Client: The residue that catches my eye at this site is a cysteine in a target loop, followed by a tyrosine and two prolines. The target is a thiol:disulfide interchange protein DsbD N-terminal domain-containing protein from Acidobacteriota.

Target sequence: MNAMRLGLCALILAGFAAAQDFPPGSRAPSIEYFPPEITTVYRGHAKPVQLQFRIASGFHINSNRPKQEYLKKTELKLDAPTDIAILKVTYPAGEDRSFPFSPDEKLSVYTGDFAVAVSVRPLKTVLPTKYAVHGTLKYQACDNAACYPPKQMPVSFEIKVVKDPNANKRRNPAQSPHAHR

Starting minibinder: MSREREERLRRELEELVRELRERERELEELRDFLEEQGQGEYFRDLRRILEDIAERLRRGEDIEADLEEMVREARALKGQMRRLIDEARRAMR

In silico complex, binder last:
Amino acid sequence: MNAMRLGLCALILAGFAAAQDFPPGSRAPSIEYFPPEITTVYRGHAKPVQLQFRIASGFHINSNRPKQEYLKKTELKLDAPTDIAILKVTYPAGEDRSFPFSPDEKLSVYTGDFAVAVSVRPLKTVLPTKYAVHGTLKYQACDNAACYPPKQMPVSFEIKVVKDPNANKRRNPAQSPHAHR
Amino acid sequence: MSREREERLRRELEELVRELRERERELEELRDFLEEQGQGEYFRDLRRILEDIAERLRRGEDIEADLEEMVREARALKGQMRRLIDEARRAMR
Repeated sequence: MNAMRLGLCALILAGFAAAQDFPPGSRAPSIEYFPPEITTVYRGHAKPVQLQFRIASGFHINSNRPKQEYLKKTELKLDAPTDIAILKVTYPAGEDRSFPFSPDEKLSVYTGDFAVAVSVRPLKTVLPTKYAVHGTLKYQACDNAACYPPKQMPVSFEIKVVKDPNANKRRNPAQSPHAHR
Repeated sequence: MSREREERLRRELEELVRELRERERELEELRDFLEEQGQGEYFRDLRRILEDIAERLRRGEDIEADLEEMVREARALKGQMRRLIDEARRAMR
């Protein structure tokens, strides 16, 4: 599974197996997901969680905003407990690149490592404990010759919800400082 | 010269559409398996793009730059359909 074995095998597979209309043996590239460490979040407060991915060498995926109608975007779909709001999913900017299968076009892509930021906010009333957020990353990988069918991969992350240490200061309205001191 | 180029692009595009129709028929035979694998929506999307290209070609209103774009799109679609057919057949074995 190391780089030396990959280097030898890739040359044999890539060069001569790809025939015209029916290329044999081509496989969609793997994307690795690196779950974040458990993120501590005060209830009632928003905090970003970074989901990290690695695209195999020699491949790219479309960005979240591909320019071409025939390309499928990278998209994160999350299924969170109702007590955990998902406020925003932020994708990195795609890189504009040209590839041999369409050399006079610029494609908006991700290569190598990328991260998707997820802003979460536990409700103010949620039980302070651990919560899991599940979902899938939808993506379409391509090599220099063509795009593969789109795929989904499971993702998940955990947050540890804790009480806001300043909650008592905000919850003291009856003691208005109207001035007796 | 530009007319000759446009005529060549139209002939190329007609050939690509014919090839895409053949691949479409292969994918239709695989439709139930594609749905089972979660690729049914993708197949429908590829068909939609093919139909758009074929309709534009039939109307004959596109200029040289549009035809070049359509040829690029058709070539990319051919590669995508081929990869989908190959994956489906491999998975069925």

How do they fit together?

Consultant: The binder's second and third helices lie against that cysteine, Cys147, its neighbors, and a loop running from Glu69 to Lys72. All the structures and binding effects we discuss are computed predictions, with no laboratory measurement behind them.

Client: Call the best design so far the template, beginning with this one. What does R83Q do?

Consultant: Computed binding goes down sharply. The binder's Arg83, on helix 3, forms a salt bridge with the target's Asp143, hydrogen bonds to Tyr148 and the Ala146 backbone, and rests against both. Glutamine is shorter and uncharged, so it probably cannot cover the same ground. The mutant has no reliable docked position.

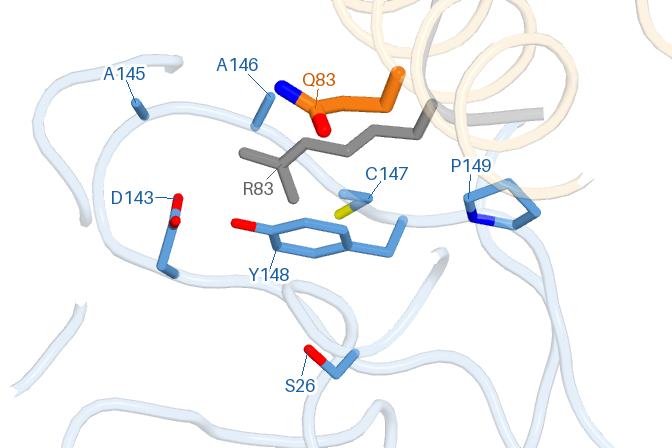
R83Q near the target's Asp143, Ala146 and Tyr148, with the old side chain gray, the new one orange and target residues blue. Throughout, dashed lines are the polar contacts of just the one model drawn; the text follows the consensus of the predictions, so the two can differ.

Client: What about Y42L, on helix 2?

Consultant: It scores far below the template in predicted binding. The binder's Tyr42 lies against the target's Lys72, Pro149 and Pro150 and hydrogen bonds to Gln140. Leucine offers neither a flat ring for the prolines nor a hydroxyl, which may be why no convincing complex emerges.

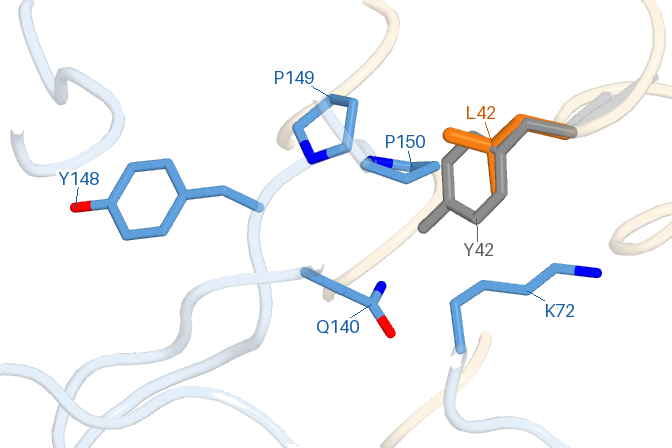
Y42L laid onto the template's pose, beside the target's Gln140, Pro149 and Pro150.

Client: And Y42R?

Consultant: Computed binding again goes down a long way, and the docking is uncertain. Arginine can donate hydrogen bonds, but it is flexible and would bring positive charge near the target's Lys72. Either could make it a poor substitute for the ring.

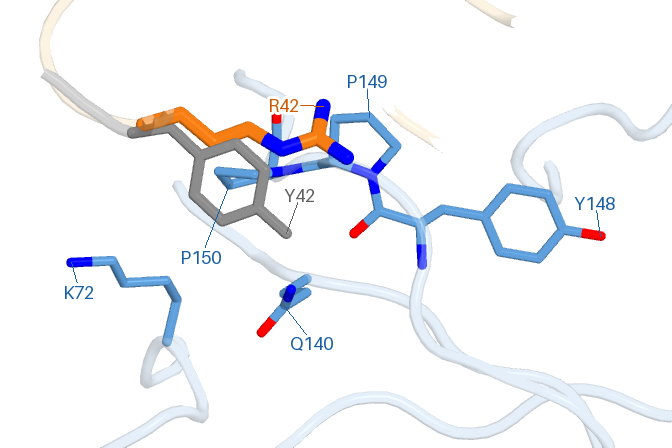
Y42R overlaid on the template's pose, with the target's Lys72, Gln140 and Pro149.

Client: How does D45M fare?

Consultant: The prediction puts it far below the template. The binder's Asp45, also on helix 2, touches the target's Lys72 and forms a salt bridge with it. Methionine cannot pair with that charge, a plausible cause, though the mutant gives no trustworthy structure to inspect.

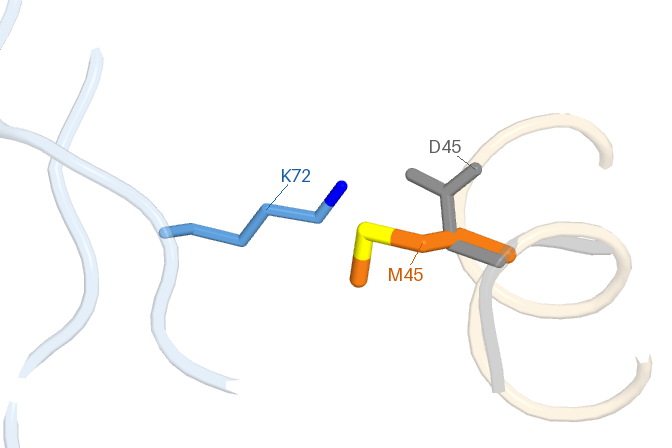
D45M placed on the template's pose, next to the target's Lys72.

Client: What happens with Y42W?

Consultant: Computed binding goes down steeply, with no dependable binding arrangement. Tryptophan is aromatic, but it is bulkier than tyrosine and holds its hydrogen bond donor elsewhere. I infer that a ring alone is not enough between the target's prolines and Gln140.

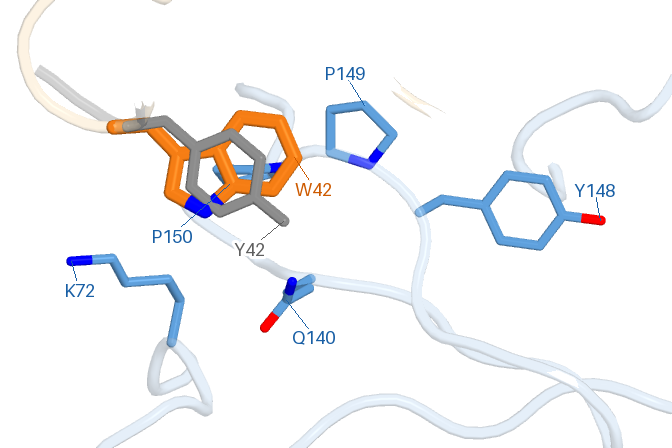
Y42W superimposed on the template's pose, near the target's Gln140, Pro149 and Pro150.

Client: And L84I, on helix 3?

Consultant: This mutant scores far below the template in predicted binding. The binder's Leu84 sits against the target's Pro149. Isoleucine is just as hydrophobic but branches nearer the backbone, which might spoil the fit. With no clear placement for the mutant, the contacts do not explain so large an effect.

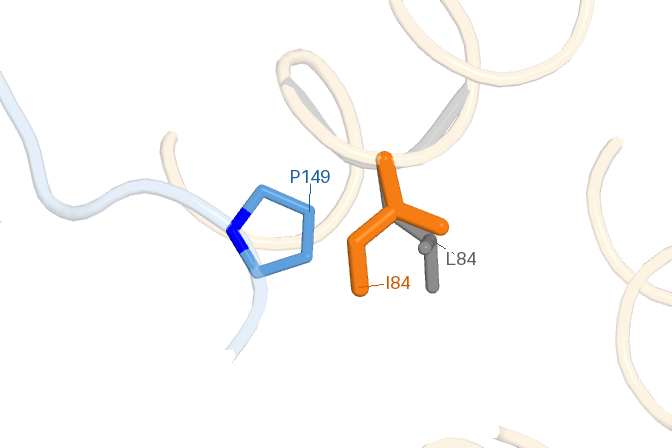
L84I laid onto the template's pose, beside the target's Pro149.

Client: What does E73Y do?

Consultant: Computed binding goes up greatly, and this mutant becomes the template. The binder's Glu73, on helix 3, leans on the target's Tyr70 but sits close to the target's Glu69, another negative charge. Tyrosine keeps the contact with Tyr70 and removes the likely repulsion. That seems to outweigh the loss of packing between the binder's Arg72 and the target's Asp104.

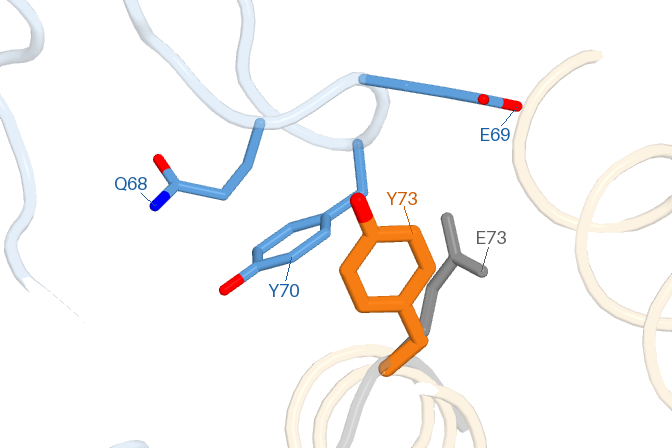
E73Y with the target's Glu69 and Tyr70.

Client: Then Y73K, at the same position?

Consultant: It scores above the tyrosine version in predicted binding, so Lys73 is carried forward in the template. Lysine still lies against the target's Tyr70, and it adds a salt bridge to the target's Glu69. The progression from negative to neutral to positive suggests that charge matters more here than an aromatic ring.

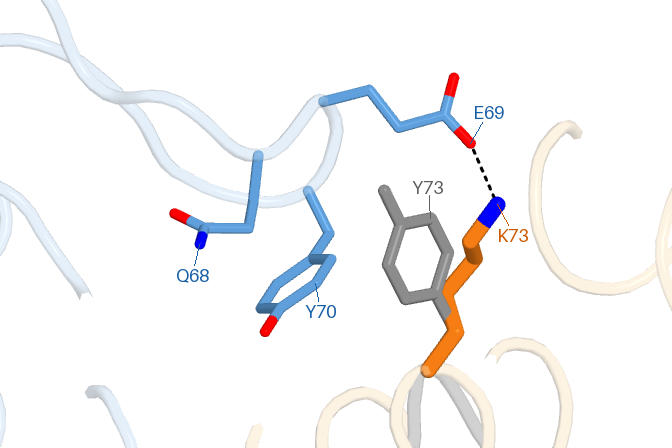
Y73K with the target's Glu69 and Tyr70.

Client: How about Q80N?

Consultant: Computed binding goes down heavily. In the template, the binder's Gln80 on helix 3 hydrogen bonds to the target's Gln140 and Tyr70 backbone while touching Cys147. Asparagine, one carbon shorter, still touches Cys147 but bonds to its backbone instead. The binder shifts, losing Lys73's salt bridge and Arg83's hydrogen bond to Tyr148. Glutamine's reach appears necessary to link the target's loops.

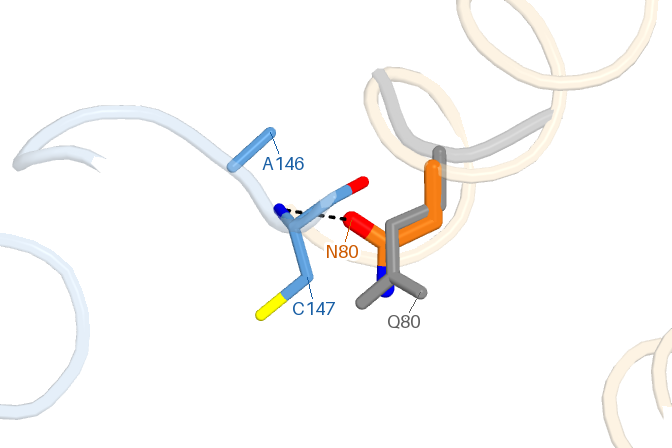
Q80N beside the target's Ala146 and Cys147, with the old binder laid onto the new pose.

Client: What does R83Q do with Lys73 in place?

Consultant: The mutant scores below the template in predicted binding. This time there is a pose to read: the binder's Gln83 still rests on the target's Ala146 and Tyr148, but the hydrogen bonds to them and the salt bridge to Asp143 are gone. Packing alone apparently cannot replace arginine's polar contacts.

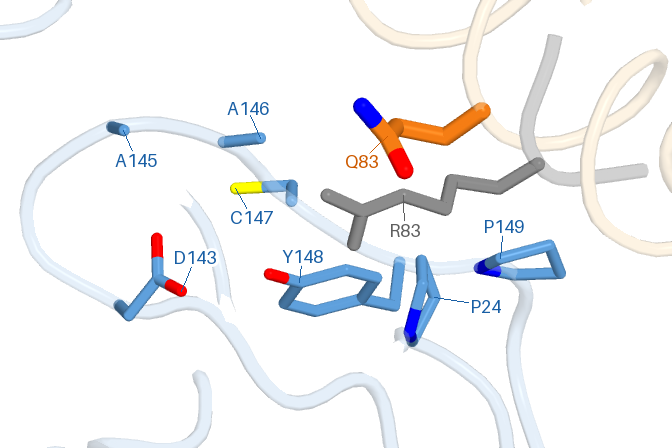
R83Q near the target's Asp143, Ala146 and Tyr148.

Client: And L77F?

Consultant: Computed binding goes down. The binder's Leu77, on helix 3, only grazes the target's Tyr70, whereas phenylalanine packs against it. However, the binder's Gln80 loses its hydrogen bonds to Gln140 and the Tyr70 backbone. The larger ring seems to gain its contact at a neighbor's expense.

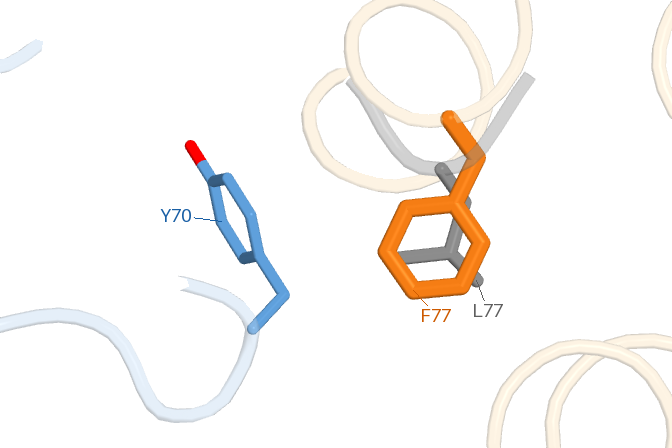
L77F beside the target's Tyr70.

Client: Where does R83W land?

Consultant: Far below the template in predicted binding, and without a credible docked structure. Tryptophan has plenty of surface but no charge for the target's Asp143. Its rigid ring probably also cannot reproduce arginine's hydrogen bonds to Ala146 and Tyr148.

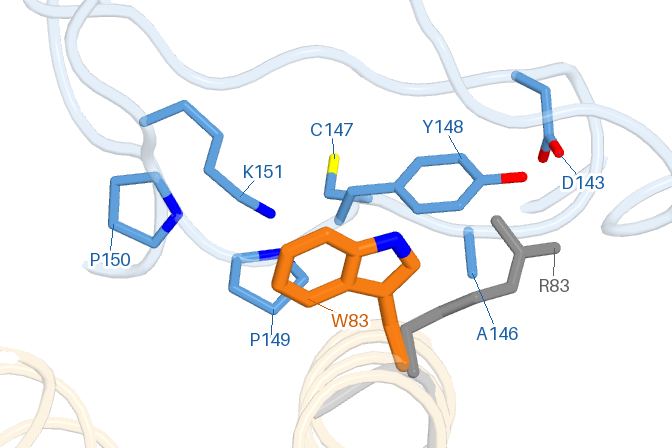
R83W overlaid on the template's pose, with the target's Asp143, Ala146 and Tyr148.

Client: What about R72K?

Consultant: Computed binding stays about level, and the template keeps its arginine. The binder's Arg72, on helix 3, lies against the target's Glu105, and lysine does the same. Either long, positive side chain seems to suit this acidic loop.

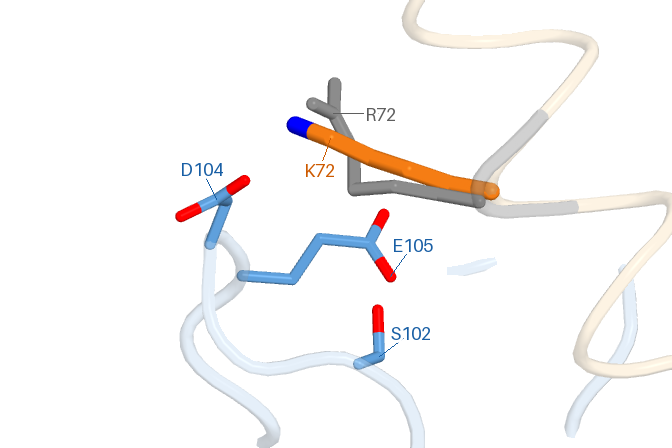
R72K near the target's Ser102, Asp104 and Glu105.

Client: How does Y42M compare?

Consultant: It scores far below the template in predicted binding. Methionine keeps tyrosine's packing against the target's Pro149 and Pro150 but loses the hydrogen bond to Gln140. Other helix 2 contacts go too: Gln39 with the target's Pro150 backbone, Asp45 with Lys72, and Ile49 with Tyr70. The binder's Arg83 now touches the target's Gly25, and the binder's own Glu69 comes near the like-charged Glu69 of the target. Tyrosine may be holding the whole helix in position.

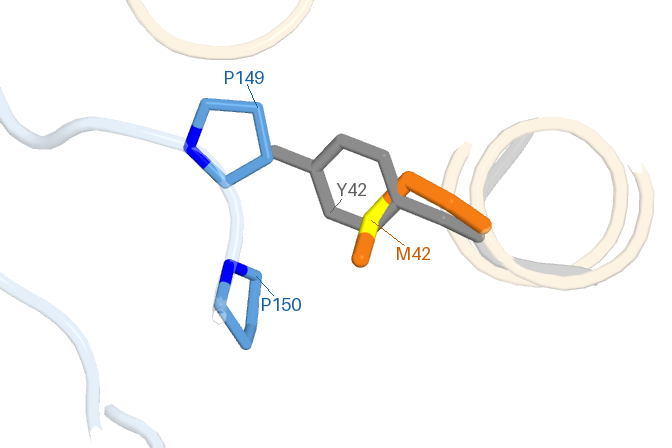
Y42M beside the target's Pro149 and Pro150, with the old binder laid onto the new pose.

Client: And L84Y?

Consultant: Computed binding goes down. Like leucine, tyrosine contacts the target's Pro149, and it also reaches Phe22. The binder's Gln39 and Glu87 meet Phe22 as well, and Glu87 hydrogen bonds to the target's Ser26. But Glu87 loses its salt bridge to Lys151, Gln39 its hydrogen bond to the Pro150 backbone, and Arg83 its hydrogen bond to Tyr148. The new contacts appear to be worth less than those they displace.

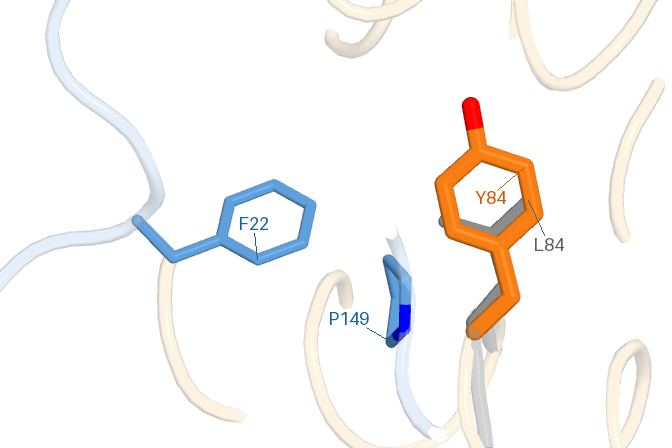
L84Y near the target's Phe22 and Pro149, with the old binder laid onto the new pose.

Client: What comes of Y42S?

Consultant: Computed binding goes down by a wide margin. Serine has a hydroxyl but little reach, so it misses the target's Gln140 and hardly meets the prolines. The binder shifts, and its Gln39, Asp45 and Ile49 lose the same contacts as with methionine. Its Arg72 now touches the target's Tyr70, and its Arg83 touches Pro24 and Gly25. Taken together, the mutants here suggest that tyrosine's ring and hydroxyl work as a unit.

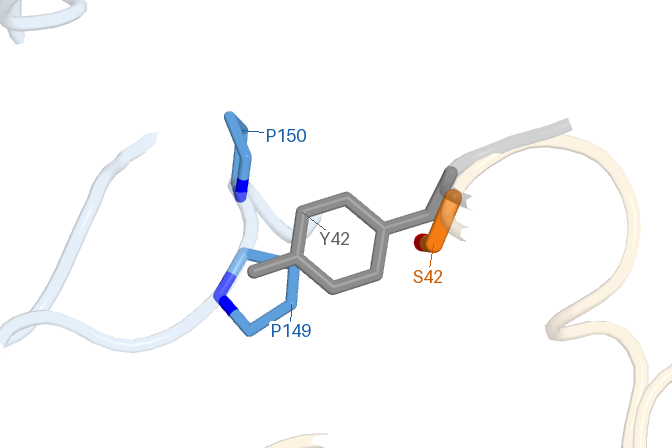
Y42S beside the target's Pro149 and Pro150, with the old binder laid onto the new pose.

Client: Which design is best overall?

Consultant: The one that differs from the start only by the mutation E73K. It scores far above the starting design in predicted binding, and its interface is modelled with confidence.

Final sequence: MSREREERLRRELEELVRELRERERELEELRDFLEEQGQGEYFRDLRRILEDIAERLRRGEDIEADLEEMVRKARALKGQMRRLIDEARRAMR

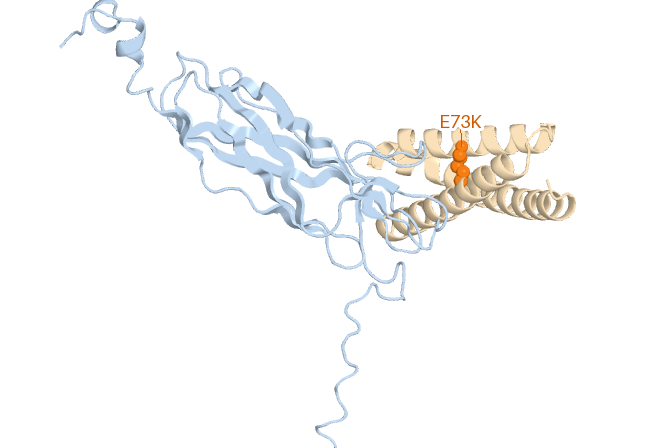
The whole final complex, with the target pale blue, the binder pale orange and the E73K side chain as orange spheres.

Client: So what does this target want from a binder?

Consultant: On helix 2, the predictions favor Tyr42, to cover the target's prolines and reach Gln140, and a negative Asp45 facing Lys72. On helix 3, they favor a positive Lys73 beside the target's Glu69 and Tyr70, Gln80 spanning Tyr70 and Gln140, Arg83 engaging Asp143, Ala146 and Tyr148, and Leu84 against Pro149. Position 72 takes arginine or lysine. The binder's Gln39, Ile49, Ala76 and Glu87 also make contact, but their preferences are untested.

The predictions argue against a negative charge at binder position 73, a shorter amide at 80, and giving up Tyr42, Asp45 or Arg83. They also disfavor isoleucine at 84, and aromatic bulk at 77 or 84, where extra packing comes at the cost of existing polar contacts.